A binder for the acyl-CoA thioester hydrolase YbgC from Alphaproteobacteria has to match a chemically mixed site, where helix, strand and loops present aromatic, aliphatic and charged side chains. Covering nonpolar surface pays, but polar groups that lose their water need new partners. No binding has been measured here: every structure and outcome comes from computational prediction.

The target sequence is: MDGTFHDKIHRLELRVYYEDTDFSGVVYHANYLKFAERGRSGFLRLAGVVHSDLLAQTPPLAFVVRAMKIDFVAPARIDDVLEVDTIFTTARGPRLTAVQTIRCARRLLWSAEIDAACIDLDGKPRRMPADTAEKMASWLVEQPPDFTKLQTSEGK

The starting design is a 92-residue minibinder: GLPVDVAKKALRDFHERRLKVLGWEAVKPGEIELLEKTEEYVILKLHALAYYHFYPGGGIVNLEINGIFKIIKDKDGNPVVFALEWEIKVTH

Co-folded model of the target and the binder:
Amino acid sequence: MDGTFHDKIHRLELRVYYEDTDFSGVVYHANYLKFAERGRSGFLRLAGVVHSDLLAQTPPLAFVVRAMKIDFVAPARIDDVLEVDTIFTTARGPRLTAVQTIRCARRLLWSAEIDAACIDLDGKPRRMPADTAEKMASWLVEQPPDFTKLQTSEGK
Amino acid sequence: GLPVDVAKKALRDFHERRLKVLGWEAVKPGEIELLEKTEEYVILKLHALAYYHFYPGGGIVNLEINGIFKIIKDKDGNPVVFALEWEIKVTH
């Protein structure tokens, strides 16, 4: 499942399994990056931006994360259901930028600012295809709300 | 308190596992800087260079990694690493 949209915010739900955790059942820090990648890919697919179509271009193209700024707020644990939220903020030329959060039961666990680029197989930046930029344009939120300020309203 | 050498080794082990989980290779051992030491914890900065193959059999993507970590002793005296911040950049 590629997740769902609520307005221009994409949400992917996923469950934490033992393979995601250390012996204690706490999610290993690197795995948040994998969860975030799945959220971005789900967003892109639902917006009509398919990785395999980009690879079929001449030259072949892909998006690669060039920078991330990550804040680790609280741990996720075995059996938690995580909500990976994604907003894209820029999609022009070679540049694709996003902000993401990961929550469990409305509690913020993780957040990131993502700076990605469209590249060829030699790693050189390339302008994304015009139709790719057009598909993303209707989804962009140039000044997104601060996702880190969302909180649950109850203790149940 | 937690000796700085013990905290640094714990962070190196944490970082090596992180690279393995992500499928990234170290260019060289990361550089670790002491930022703060108290009786309860040690704050370390990690600067590391890594790479991965963008495509199986394809081009190399070089990465610069900066992180801020807090290391404490658990109740059994073992070091525990908490990541506070990571920043990852491609260095092409």

Each design makes one or more swaps in the best binder so far, called the parent, and is compared with it.

The predicted verdict on F to L at position 54 is essentially unchanged binding. The parent has no reliable pose on the target, and the new leucine, in a binder loop, only grazes target V64, I119 and D120. Such a light touch seems to offer little, and the starting design remains the parent.

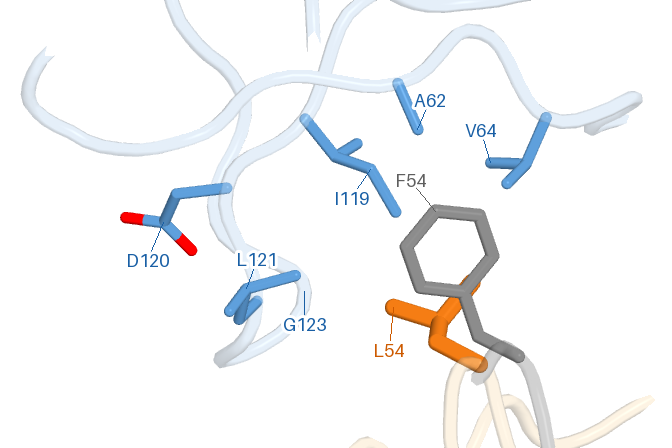
F to L at position 54 near target V64, I119 and D120, with the old side chain gray, the new one orange and target residues blue. The close-ups each come from a single predicted structure, whose polar contacts are dashed; the text goes by what most predictions agree on, which may be fewer bonds.

With F to I at position 14, R to E at position 17 and E to M at position 87, the binder is predicted to hold the target less firmly. The swaps remove a ring and reverse a charge in the first helix, and remove a charge from the fourth strand. Neither design is placed with confidence, so contacts cannot explain the loss. All three swaps are dropped.

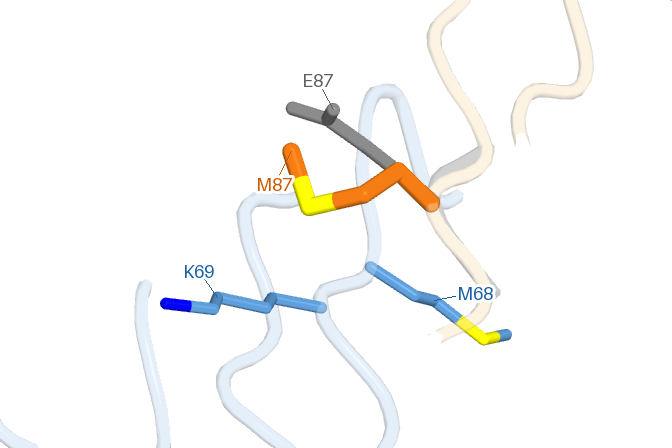
E to M at position 87, with target M68 and K69.

Swapping I to E at position 88 may render the binder less potent than the parent in predicted binding. Glutamate generally suits a strand less well than isoleucine, which could matter here in the fourth strand, but there is no dependable pose to support the idea. The isoleucine stays.

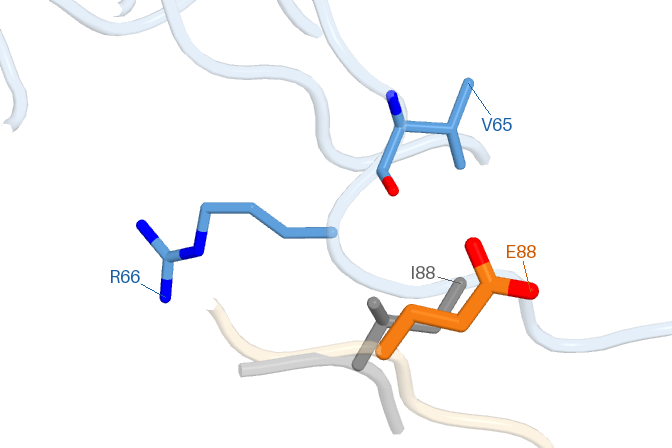
I to E at position 88, with the old binder laid onto the new pose beside target V65 and R66.

For A to K at position 83, the computed verdict is reduced binding. A methyl group on the fourth strand becomes a long, charged chain that may be harder to accommodate, although the docking is uncertain both before and after. The parent keeps its alanine.

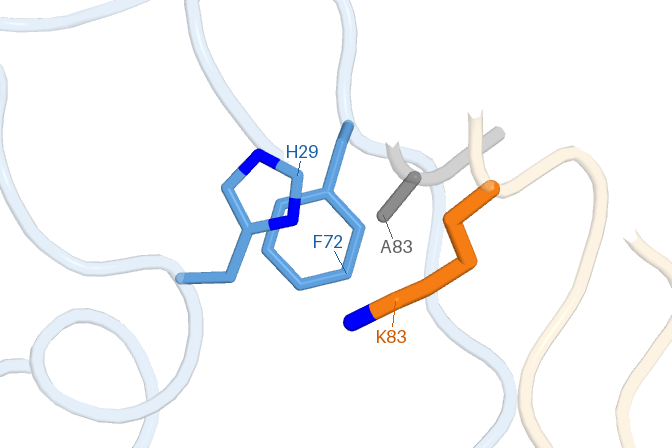
A to K at position 83, with target H29 and F72.

With G to E at position 59 and L to K at position 84, the modelled hold on the target is looser. One charge replaces a flexible loop glycine and another replaces a nonpolar residue on the fourth strand. No trustworthy pose shows which matters, and neither is kept.

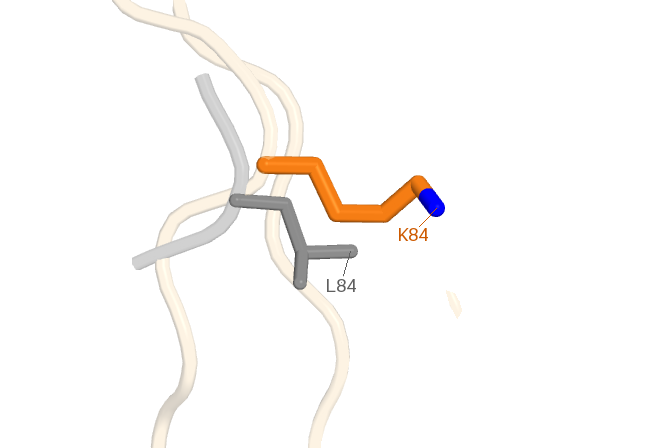
L to K at position 84, with no target residue near enough to draw.

Swapping V to Y at position 21 is expected to leave the binder about as potent at binding as the parent. The first helix gains a large aromatic side chain, yet the binder still has no well-defined position on the target. Valine is retained.

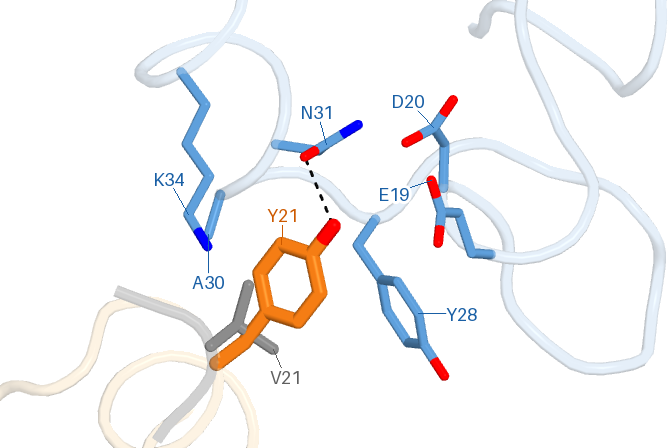
V to Y at position 21, with target residues including Y28, A30 and K34.

The verdict on W to L at position 86 is greatly improved predicted binding. Where the parent has no reliable pose, binder L86 forms a backbone-to-backbone hydrogen bond with target I70 and rests against target I70 and F72. The binder's fourth strand now pairs with a target strand. A plausible reading is that tryptophan is too bulky to let the backbones meet, while a smaller side chain fits. This design becomes the parent.

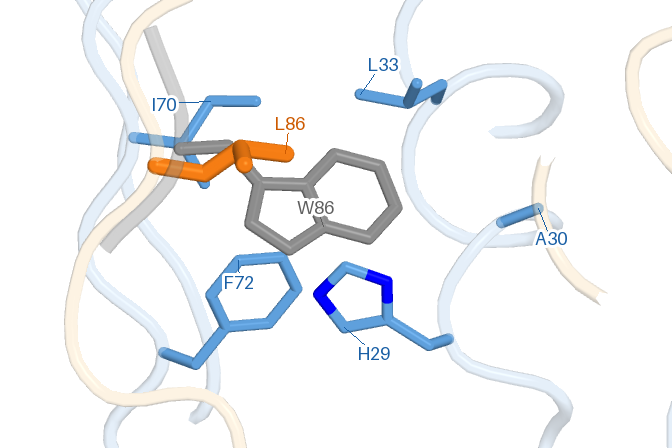
W to L at position 86, with target L33, I70 and F72 among the residues drawn.

With R to Q at position 17, E to F at position 85 and I to Q at position 88, the binder is predicted to grip far less firmly. In the parent, binder R17 lies against target Y28 and hydrogen-bonds to it, binder E85 sits near the like-charged target D71, and binder I88 pairs its backbone with target M68. After the swaps, no dependable pose remains. Losing the arginine contact or weakening the strand could be responsible, but the effects cannot be separated. The parent stands.

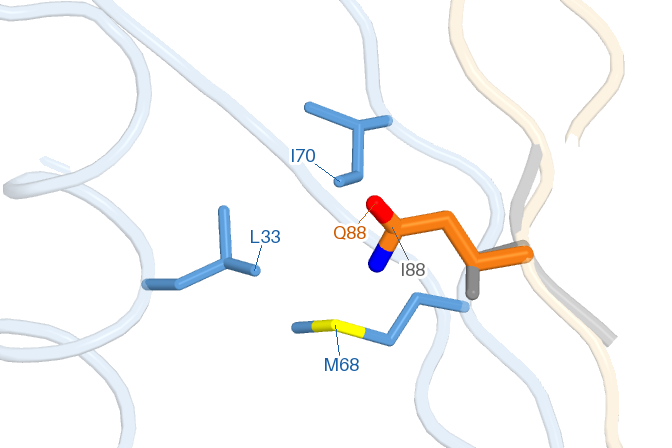
I to Q at position 88, with target L33, M68 and I70.

Together, G to P at position 59, E to K at position 85 and H to N at position 92 may make a more potent binder than the parent, according to the prediction. Binder K85 turns a likely repulsion from target D71 into a salt bridge. Binder P59 leans on target L121 and D122, where glycine only brushes the former. At the binder's tail, N92 makes a hydrogen bond involving backbone with target R66, where histidine has no lasting contact. Binder Y55 also gains a hydrogen bond to the backbone of target L121. The charge match is an appealing explanation, but no swap is isolated, and all three go forward.

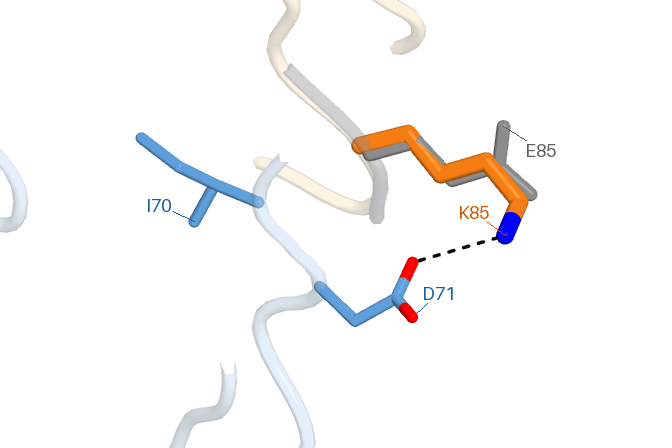
E to K at position 85, with target I70 and D71.

The modelled verdict on V to G at position 90 with N to E at position 92 is sharply reduced binding. Binder G90 keeps the backbone hydrogen bond with target R66 but lacks valine's packing against it, and binder E92 loses its link to the same residue. A new contact between binder K89 and target A67 does not compensate. Glycine's flexibility may also fray the end of the strand. Neither swap is kept.

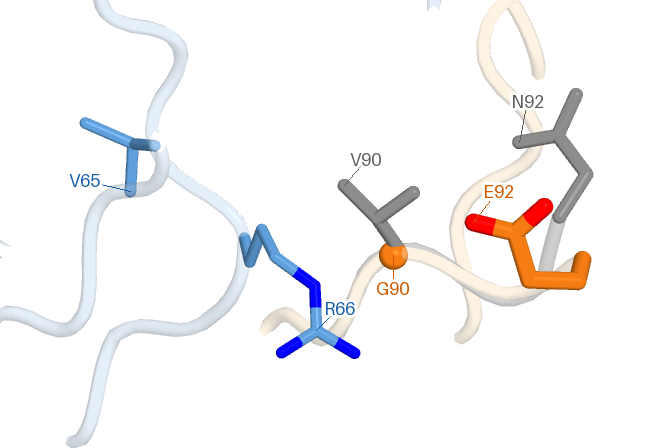
V to G at position 90 and N to E at position 92, with target V65 and R66.

With F to S at position 54 and E to Q at position 87, the binder is expected to hold on less firmly. Binder F54 covers target A62, I119 and L121, whereas serine makes no consistent contact. The binder's loop also loses the hydrogen bond from Y55 to target L121 and the contact from P59 to target D122. Binder position 87 lies against target K69 either way, so lost nonpolar cover in the loop is the likelier cause, though unproven. The parent is unchanged.

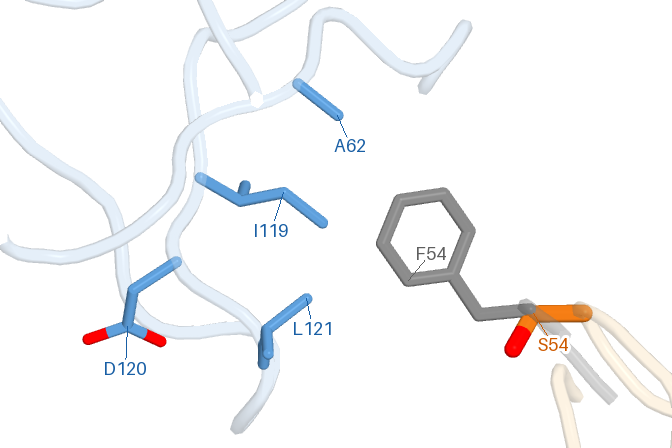
F to S at position 54, with target A62, I119, D120 and L121.

Swapping Y to F at position 55 may leave predicted binding about as potent as the parent's. Removing the hydroxyl ends the hydrogen bond to the backbone of target L121, but the ring still rests on that residue. The pose also shifts: binder F14 gains contact with target A30 and L33, and binder R18 hydrogen-bonds to target N31, while binder V21 leaves target A30 and binder L22 leaves target A30 and L33. Either the hydroxyl matters little or the shift offsets its loss. Tyrosine stays.

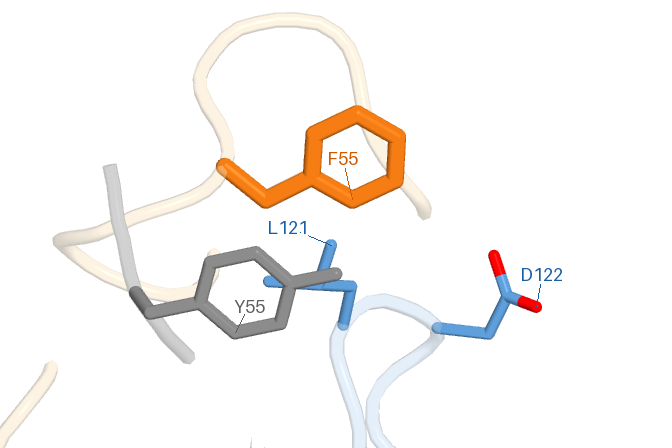
Y to F at position 55, with the old binder laid onto the new pose beside target L121 and D122.

For R to F at position 18, the computed verdict is much improved binding. This residue of the binder's first helix keeps its backbone hydrogen bond with target Y28. It gives up arginine's hydrogen bond to target H29, but its packing extends from target H29 to A30 as well. Binder L22 meanwhile loses touch with target L33. The patch appears to prefer a flat, nonpolar ring to a flexible charge that is costly to take out of water. This design is the new parent.

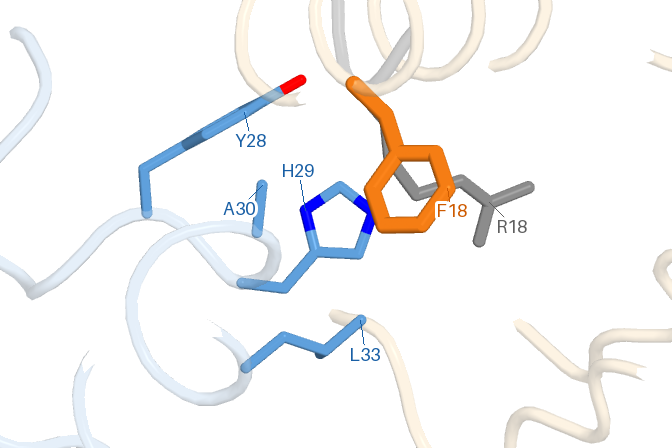
R to F at position 18, with target Y28, H29, A30 and L33.

With F to Y at position 69, the binder holds the target about as firmly in the prediction. On the binder's third strand, either ring only skims target H29, and the added hydroxyl finds no evident partner on the target. The swap is not carried forward.

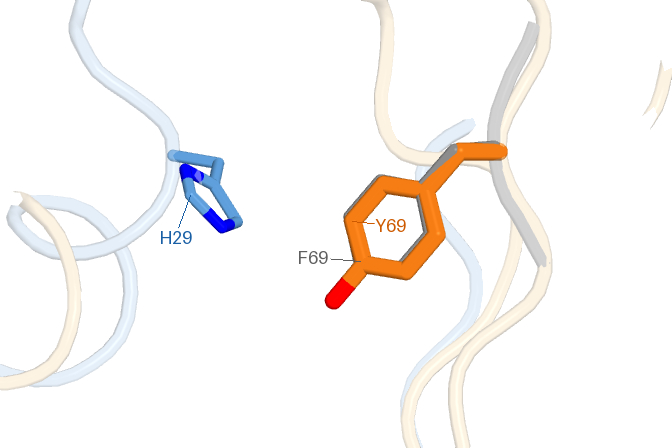
F to Y at position 69, with target H29.

Combining F to S at position 14 with F to L at position 54 may render the binder more potent than the parent in modelled binding. Binder S14 keeps the backbone hydrogen bond with target Y28 but sheds the ring's contacts with target Y28 and H29. Binder L54 still covers target I119 and L121, though no longer V64. Elsewhere, binder L22 regains target L33 and binder F69 settles against target H29, suggesting that less bulk lets other residues sit closer. The leucine swap is neutral in the starting design, but that setting is too different to give serine the credit. Both enter the parent.

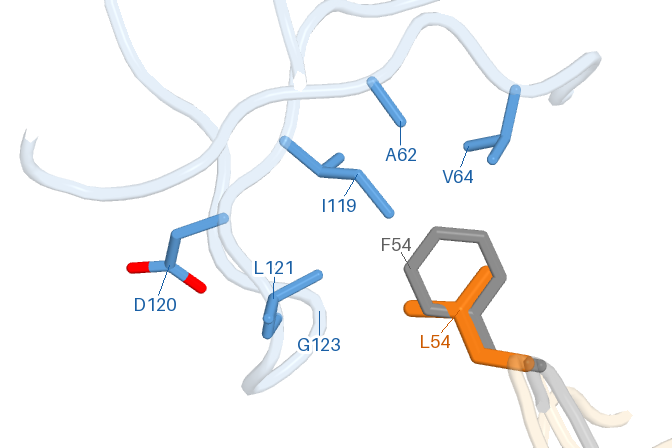
F to L at position 54, with target residues including V64, I119 and L121.

The predicted verdict on S to D at position 14, Y to L at position 55 and L to D at position 86 is little change in binding. Binder D14 adds hydrogen bonds and packing with target Y28 and H29. Binder L55 stays against target L121 without tyrosine's hydrogen bond, and binder F69 loses its packing with target H29. Binder D86 preserves the backbone bond to target I70 and the contacts with target I70 and F72. Aspartate branches much like leucine, so size may matter more than greasiness here, although gains and losses could be cancelling. None of these swaps is adopted.

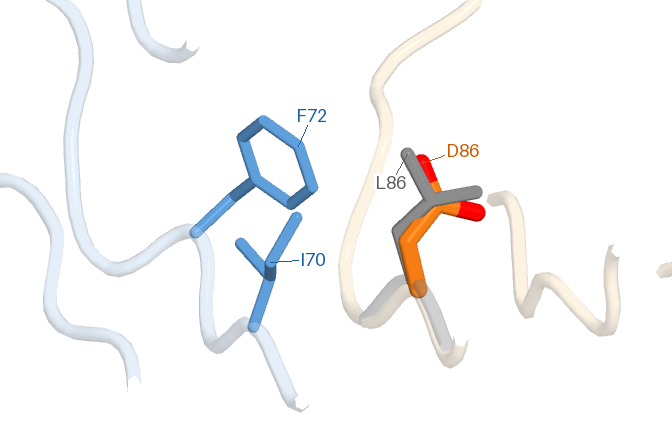
L to D at position 86, with target I70 and F72.

With Y to I at position 55 and L to Y at position 84, the expected hold is about as firm as the parent's. Binder I55 keeps contact with target L121 while losing the hydrogen bond. Binder position 84 pairs with target F72 through backbone atoms, which leucine and tyrosine supply equally, and this may explain its tolerance. The parent is retained.

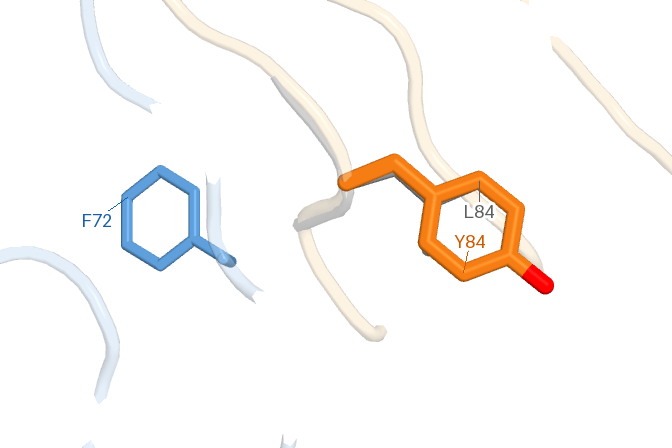
L to Y at position 84, with target F72.

The best design overall carries S14, F18, L54, P59, K85, L86 and N92. It ranks far above the start in predicted binding, and its interface is modelled with confidence. Its sequence is: GLPVDVAKKALRDSHERFLKVLGWEAVKPGEIELLEKTEEYVILKLHALAYYHLYPGGPIVNLEINGIFKIIKDKDGNPVVFALKLEIKVTN

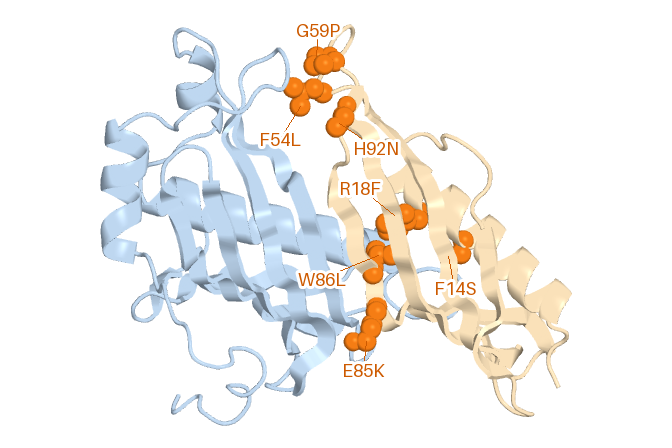
The whole final complex, with the target pale blue, the binder pale orange and side chains that differ from the start as orange spheres.

The predictions favor a binder that pairs a strand with the target's own, with binder positions 84, 86, 88 and 90 making backbone hydrogen bonds to target F72, I70, M68 and R66 respectively. Along that binder strand, position 86 does best with a side chain of about leucine's size. Alanine at 83 and isoleucine at 88 are worth keeping. Lysine at 85 opposite target D71, valine at 90 and asparagine at 92 are also favored, on evidence from combined swaps only.

Two further patches complete the predicted interface. On the binder's first helix, phenylalanine at 18 is strongly preferred to arginine over target H29 and A30. It is supported by binder R17 against target Y28 and nonpolar residues at 21 and 22, while a small polar residue suffices at 14. In the binder's loop, nonpolar side chains at 54 and 55 cover target I119 and L121, with the tyrosine hydroxyl apparently optional, and proline at 59 meets target D122. The predictions argue against tryptophan at 86, lysine at 83 and glutamate at 88, and, less directly, against serine at 54 or glycine at 90 together with glutamate at 92.